# Editing a minibinder against a Methylobacterium receiver domain

The target is a cyclic-phosphate processing receiver domain-containing protein from Methylobacterium.

Target sequence: MSYRLFLDDERDPPSEGDWDVVRSLEAAQAVVLLRGMPAFVSFDHDLGADDDGKPLATGADFAHWLGGFVLDNGLSLNGFTWSVHSQNPIGAANIDGYLRNLVEWLDRGAR

Starting binder: MTKEEIKAKALEIKQKFLKELNKPRAIHAADPSLKGVSKAFQKLLKEVAKIDQKYMKELRKLLRENQ

In silico complex, binder last:
Amino acid sequence: MSYRLFLDDERDPPSEGDWDVVRSLEAAQAVVLLRGMPAFVSFDHDLGADDDGKPLATGADFAHWLGGFVLDNGLSLNGFTWSVHSQNPIGAANIDGYLRNLVEWLDRGAR
Amino acid sequence: MTKEEIKAKALEIKQKFLKELNKPRAIHAADPSLKGVSKAFQKLLKEVAKIDQKYMKELRKLLRENQ
């Protein structure tokens, strides 16, 4: 069954009940392992810091992991869409750029 | 090990990981309330994350020992 995934360490999605919500890289990976590829992901980039102030993993790390999951399982990205709700413009561009490049790469391989 | 033997062992590790995912996947399929922000869903996600950590540790050990 298709689902929408919202990755953010603090914020909630705009609409209730229609999203799975994950607060960390590990939880995001777990939901994909549990439910399979989502139909939609809304990415944050900055997912908080540890007790020492070191940044934890980011939404870009999840995007890269998700790309590996797709390739390892021979999936396509047909019907998959995403948005980036991060206010970090460099992080947002990295996530969007990676996913656009992956889609293009898969389209060339499929031809 | 040869490259073929390493690939075969990595597949064995992956198959064990996939078998371990069967139970949480069955629990999720049986209960439509396991979604969103529900505490039970978040607890199930933590169990899946532990299975994934175990898989990654085993796979990294195999690759490190055969570099």
């Amino acid at each position: 069954m298709s689902y929408r995934l919202f990755l953010d360490d603090e914020r909630d999605p705009p609409s209730e009940g229609d999203w799975d919500v994950v607060r960390s890289l590990e939880a995001a990976q777990a939901v994909v392992l549990l439910r399979g590829m989502p139909a939609f992901v809304s990415f944050d980039h900055d997912l908080g810091a540890d007790d020492d102030g070191k940044p934890l993993a980011t939404g870009a790390d999840f995007a890269h992991w998700l790309g590996g999951f797709v390739l390892d399982n021979g999936l396509s990205l047909n019907g998959f869409t995403w948005s980036v709700h991060s206010q970090n413009p460099i992080g947002a561009a990295n996530i969007d750029g990676y996913l656009r490049n992956l889609v293009e790469w898969l389209d060339r391989g499929a031809r | 090990m040869t490259k073929e033997e390493i690939k075969a062992k990595a597949l064995e590790i992956k198959q064990k990981f996939l078998k371990e995912l069967n139970k949480p996947r069955a629990i999720h399929a049986a209960d439509p309330s396991l979604k969103g922000v529900s505490k039970a869903f978040q607890k199930l996600l933590k169990e899946v994350a532990k299975i994934d950590q175990k898989y990654m540790k085993e796979l990294r050990k195999l690759l490190r020992e055969n570099q």

All structures and binding effects here are computed, not measured.

## Helix 1 of the binder

What does Leu21→Val do to the starting design, our first template?

Prediction: The edit greatly impairs binding. Leu21 only grazes the target's Leu33, yet with valine the binder cannot be placed reliably. So faint a contact does not explain the result, though valine's lower helix propensity may contribute.

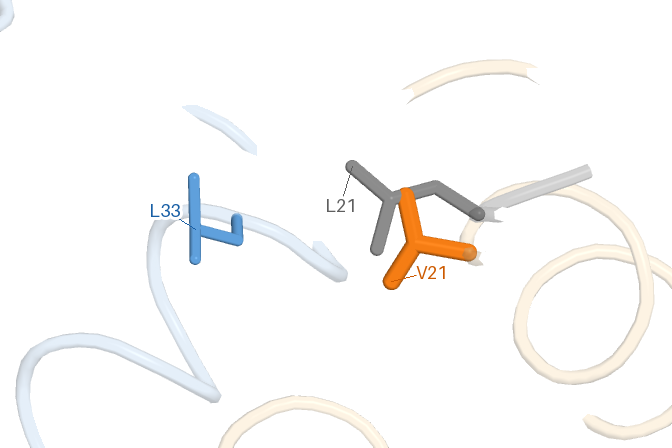
Leu21→Val near target Leu33, overlaid on the template's pose, with the old side chain gray, the new one orange and target residues blue. These views use one predicted model apiece and draw its polar contacts as dashes; only those that persist from model to model count as bonds in the text.

Can His28→Gln substitute one polar side chain for another?

Prediction: Binding is strongly impaired. His28 rests against target Leu34 and Arg35, while the variant has no dependable pose. The flat ring may provide a fit that flexible glutamine cannot.

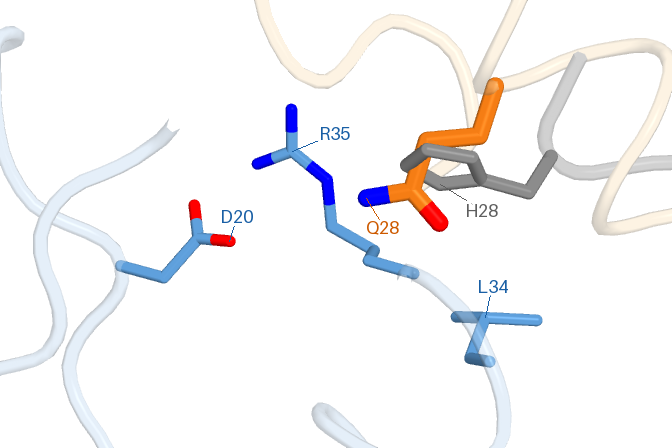
His28→Gln overlaid on the template's pose, with target Asp20, Leu34 and Arg35.

How does Arg25→Trp fare?

Prediction: It impairs binding severely. Arg25 hydrogen-bonds to the backbone of target Leu33 and lies against Leu34. With tryptophan the binding mode becomes uncertain, perhaps because a rigid ring cannot reach that backbone as arginine does.

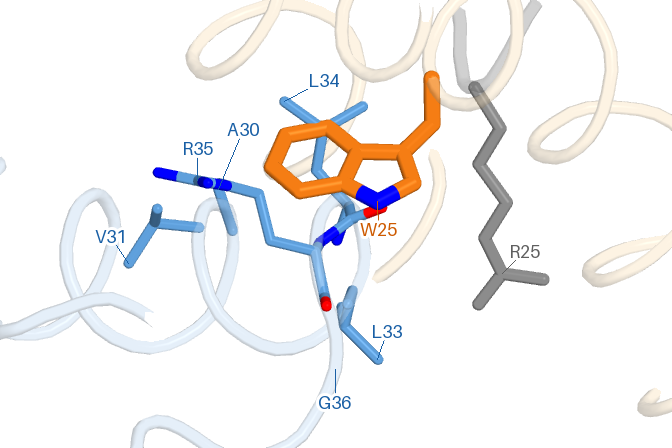
Arg25→Trp overlaid on the template's pose, with target residues including Leu33 and Leu34.

What happens with Lys14→Ile?

Prediction: Binding suffers a large impairment. Lys14 just brushes target Asp72, and no reliable complex emerges with isoleucine. Losing a positive charge near an acid could matter, but the contact is too slight to settle the cause.

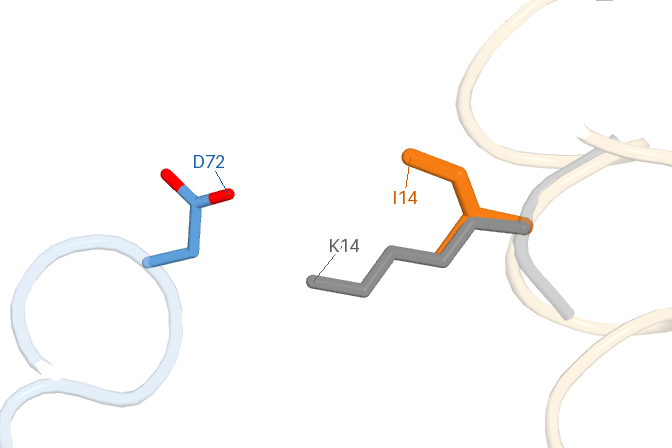
Lys14→Ile overlaid on the template's pose, with target Asp72.

## The middle of helix 2

How does the interface respond to Leu45→Phe?

Prediction: Binding is sharply impaired. Leu45 nestles against Ala30 and Val31 on a target helix, whereas phenylalanine leaves the pose in doubt. Both are hydrophobic, so shape is the likely issue.

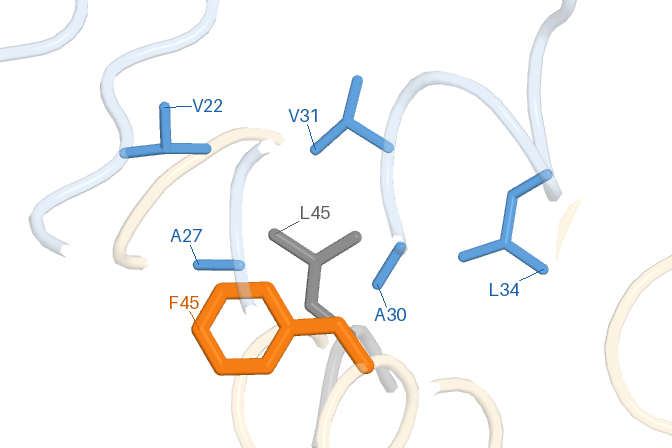
Leu45→Phe with target residues including Ala30 and Val31.

Does Val48→Thr, which keeps roughly the same shape, make a difference?

Prediction: It impairs binding greatly. Threonine keeps valine's contacts with target Ala30 and Leu33 and adds Leu34, but its hydroxyl probably suits these nonpolar neighbours poorly. Binder Lys14 and Lys35 gain polar contacts, while binder Gly36, Val37 and Phe41 lose contacts with the target strand at Asp20 and Val21.

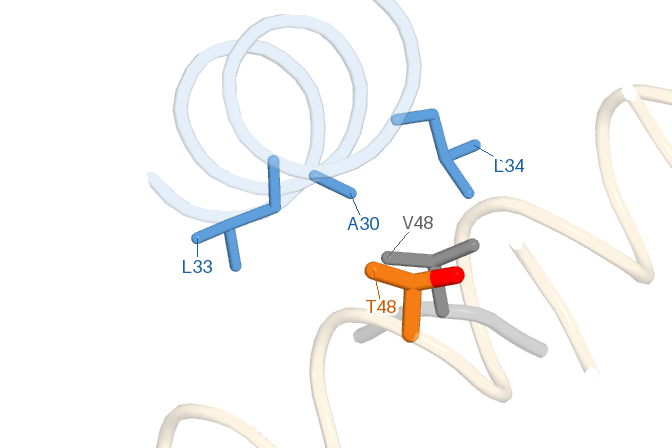
Val48→Thr with target Ala30, Leu33 and Leu34.

## The loop and the start of helix 2

What follows from Val37→Lys in the binder's loop?

Prediction: The edit improves binding. Valine leans on target Val21. Lysine keeps that contact and also reaches target Asp12, touching it and forming a salt bridge. This attraction apparently outweighs the like charge of nearby target Arg23. The template now carries Lys37.

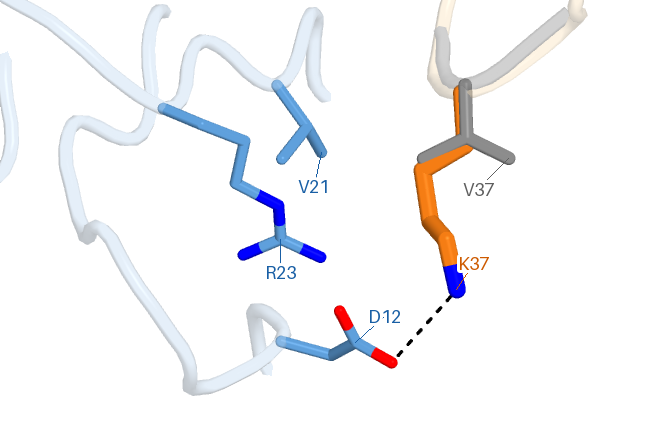
Val37→Lys with target Asp12, Val21 and Arg23.

What about Phe41→Lys in helix 2?

Prediction: Binding is heavily impaired. Phe41 lies against target Asp20, and lysine forms a salt bridge with it instead. However, binder Gly36 loses its backbone hydrogen bonds to target Asp20 and Val21, and binder Lys37 no longer rests on Asp12. The new charge pair seems a poor trade for a well-seated loop.

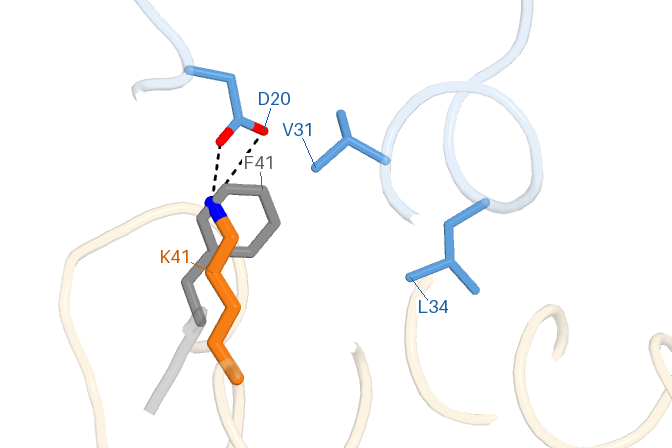
Phe41→Lys with target Asp20, Val31 and Leu34.

How does Phe41→Trp compare with the template?

Prediction: It impairs binding. The larger ring contacts target Leu34 instead of Asp20, binder Arg25 loses its packing against Leu34, and both Gly36 hydrogen bonds disappear again. The two substitutions suggest that phenylalanine's particular shape helps position the loop.

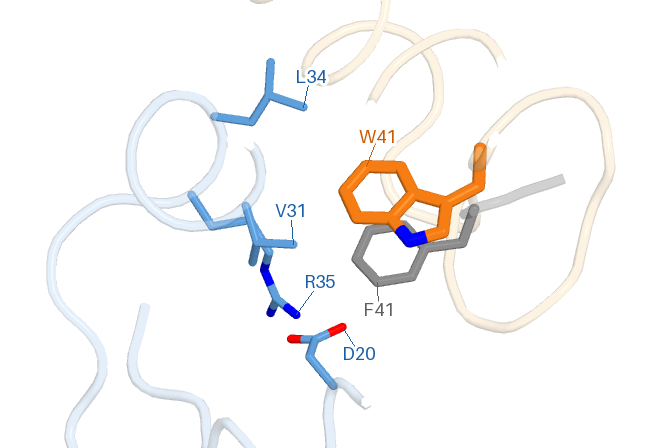
Phe41→Trp with target Asp20, Val31, Leu34 and Arg35.

What is the effect of Gly36→Pro in the loop?

Prediction: Binding is greatly impaired. Glycine's backbone hydrogen-bonds to target Asp20 and to the backbone of Val21. Proline makes no lasting target contact, and the binder adopts another pose. Proline lacks an amide hydrogen and restricts the backbone, either of which could disrupt this pairing.

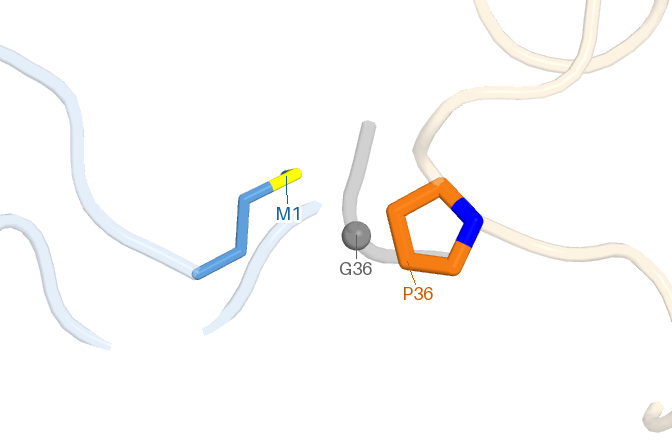
Gly36→Pro with target Met1, the earlier binder overlaid on the new pose.

## Both helices and the loop between them

In helix 1, what does Arg25→Tyr bring?

Prediction: It brings a large impairment of binding. Arginine's hydrogen bond to the target's Leu33 backbone and its contact with Leu34 give way to an uncertain pose. Tyrosine can donate a hydrogen bond, but presumably not with the required geometry.

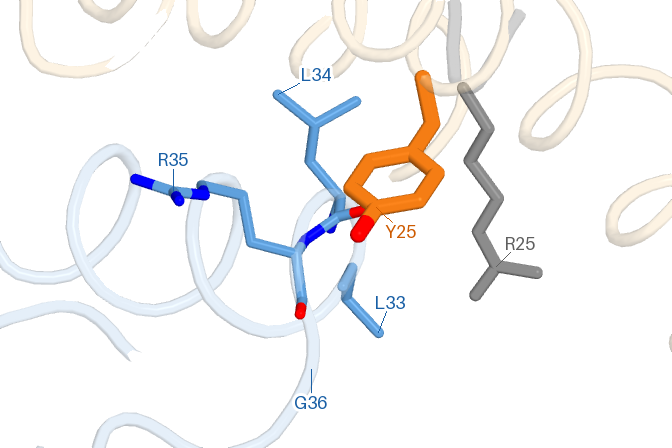
Arg25→Tyr overlaid on the template's pose, with target residues including Leu33 and Leu34.

In helix 2, where does Leu45→Arg lead?

Prediction: Binding is impaired by a wide margin. No reliable pose is found once a long, charged side chain replaces leucine against target Ala30 and Val31. Taken with the phenylalanine trial, this suggests the site needs both nonpolar character and modest size.

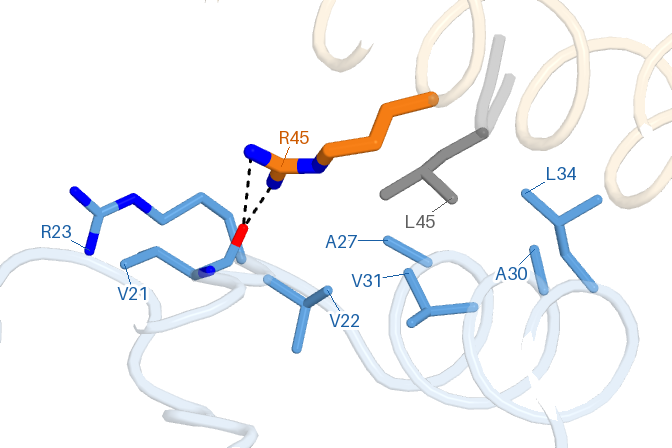
Leu45→Arg with target residues including Ala30 and Val31.

And Arg25→Phe?

Prediction: The edit strongly impairs binding. Phenylalanine's side chain cannot make arginine's hydrogen bond to target Leu33, and the binder again has no trustworthy placement. Every aromatic tried here points to a need for arginine's flexible reach and charged, hydrogen-bonding tip.

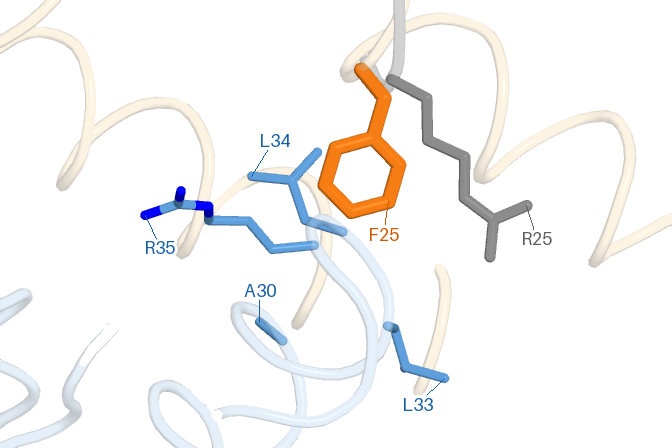
Arg25→Phe overlaid on the template's pose, with target Ala30, Leu33, Leu34 and Arg35.

How does the loop take Gly36→Thr?

Prediction: Binding is impaired. Threonine touches target Asp20 in place of glycine's backbone hydrogen bonds, and binder Lys37 loses Asp12 and Val21. Binder Lys14 gains a salt bridge to target Asp72, and binder Phe41 meets Leu34 and Arg35, apparently without compensating. Since threonine has an amide hydrogen, glycine's small size or flexibility probably matters too.

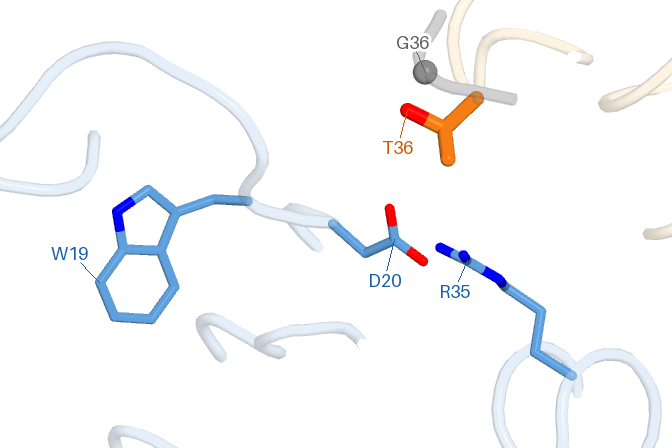
Gly36→Thr with target Trp19, Asp20 and Arg35, the earlier binder overlaid on the new pose.

What does Gln42→Trp do in helix 2?

Prediction: It impairs binding severely. Glutamine hydrogen-bonds to the backbone of target Val21, a residue that tryptophan merely skims. Binder Phe41 gains contact with target Leu34, but the Gly36 hydrogen bonds and Lys37's packing against Asp12 are lost. Gln42 seems to help hold the binder against the strand.

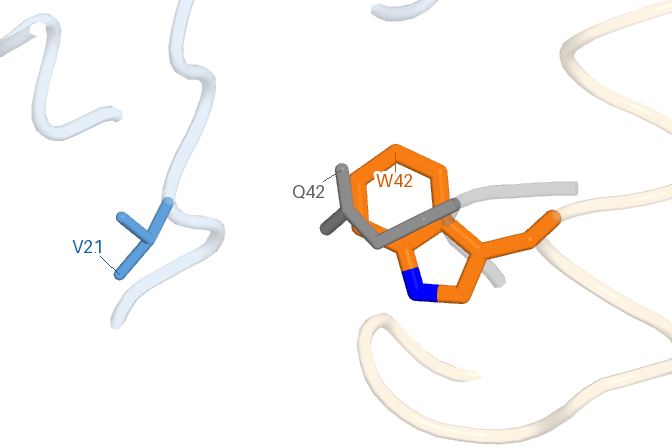
Gln42→Trp with target Val21.

Farther along helix 2, how does Asp52→Tyr fare?

Prediction: Binding improves. Aspartate touches target Leu33. Tyrosine keeps that contact and extends to target Trp65, both packing against it and hydrogen-bonding to it. An aromatic ring with a polar tip plausibly suits these largely nonpolar neighbours better than a short acid. Tyr52 joins the template.

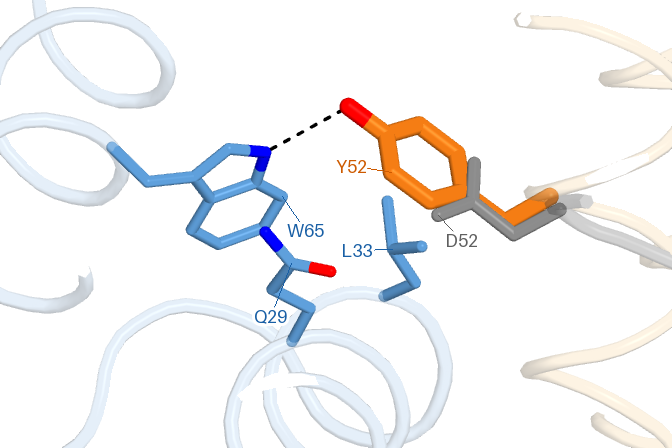
Asp52→Tyr with target Gln29, Leu33 and Trp65.

## The resulting interface

The best design combines Val37→Lys and Asp52→Tyr. It is predicted to bind far better than the starting design, with a confidently modelled interface.

Final binder: MTKEEIKAKALEIKQKFLKELNKPRAIHAADPSLKGKSKAFQKLLKEVAKIYQKYMKELRKLLRENQ

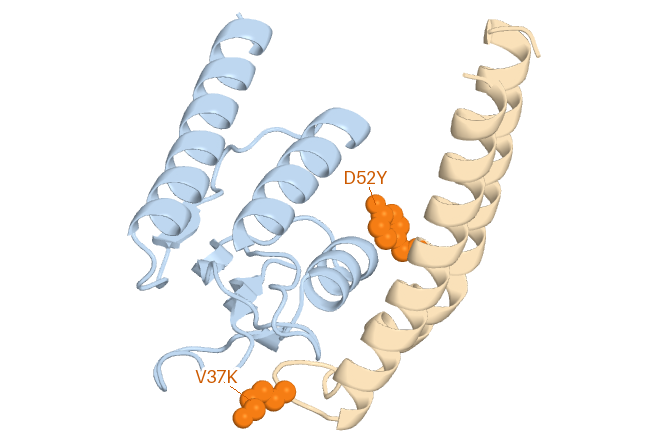
The final complex, with the target pale blue, the binder pale orange and the changed side chains, Lys37 and Tyr52, as orange spheres.

## What this target wants

The predictions favor a close-fitting nonpolar surface against the target helix bearing Ala30, Val31, Leu33 and Leu34. Binder Leu45 and Val48 supply it, alongside the untested Phe17 and Leu44. Binder Arg25 adds a hydrogen bond to the target backbone, and His28 lays its ring against Leu34 and Arg35.

Along the target's Asp20–Val21 strand, they favor glycine at binder position 36 for backbone pairing, phenylalanine at 41 for shape and glutamine at 42 for hydrogen bonding. Both predicted gains keep an existing contact while reaching a new partner: Lys37 brings a positive charge to target Asp12, and Tyr52 brings a hydrogen-bonding aromatic to target Trp65.

The predictions argue against aromatics at binder position 25, extra bulk or charge at 45, a hydroxyl at 48, and edits that unseat the loop, even when they add a salt bridge. They also favor keeping binder Lys14 and Leu21, despite their faint contacts with the target.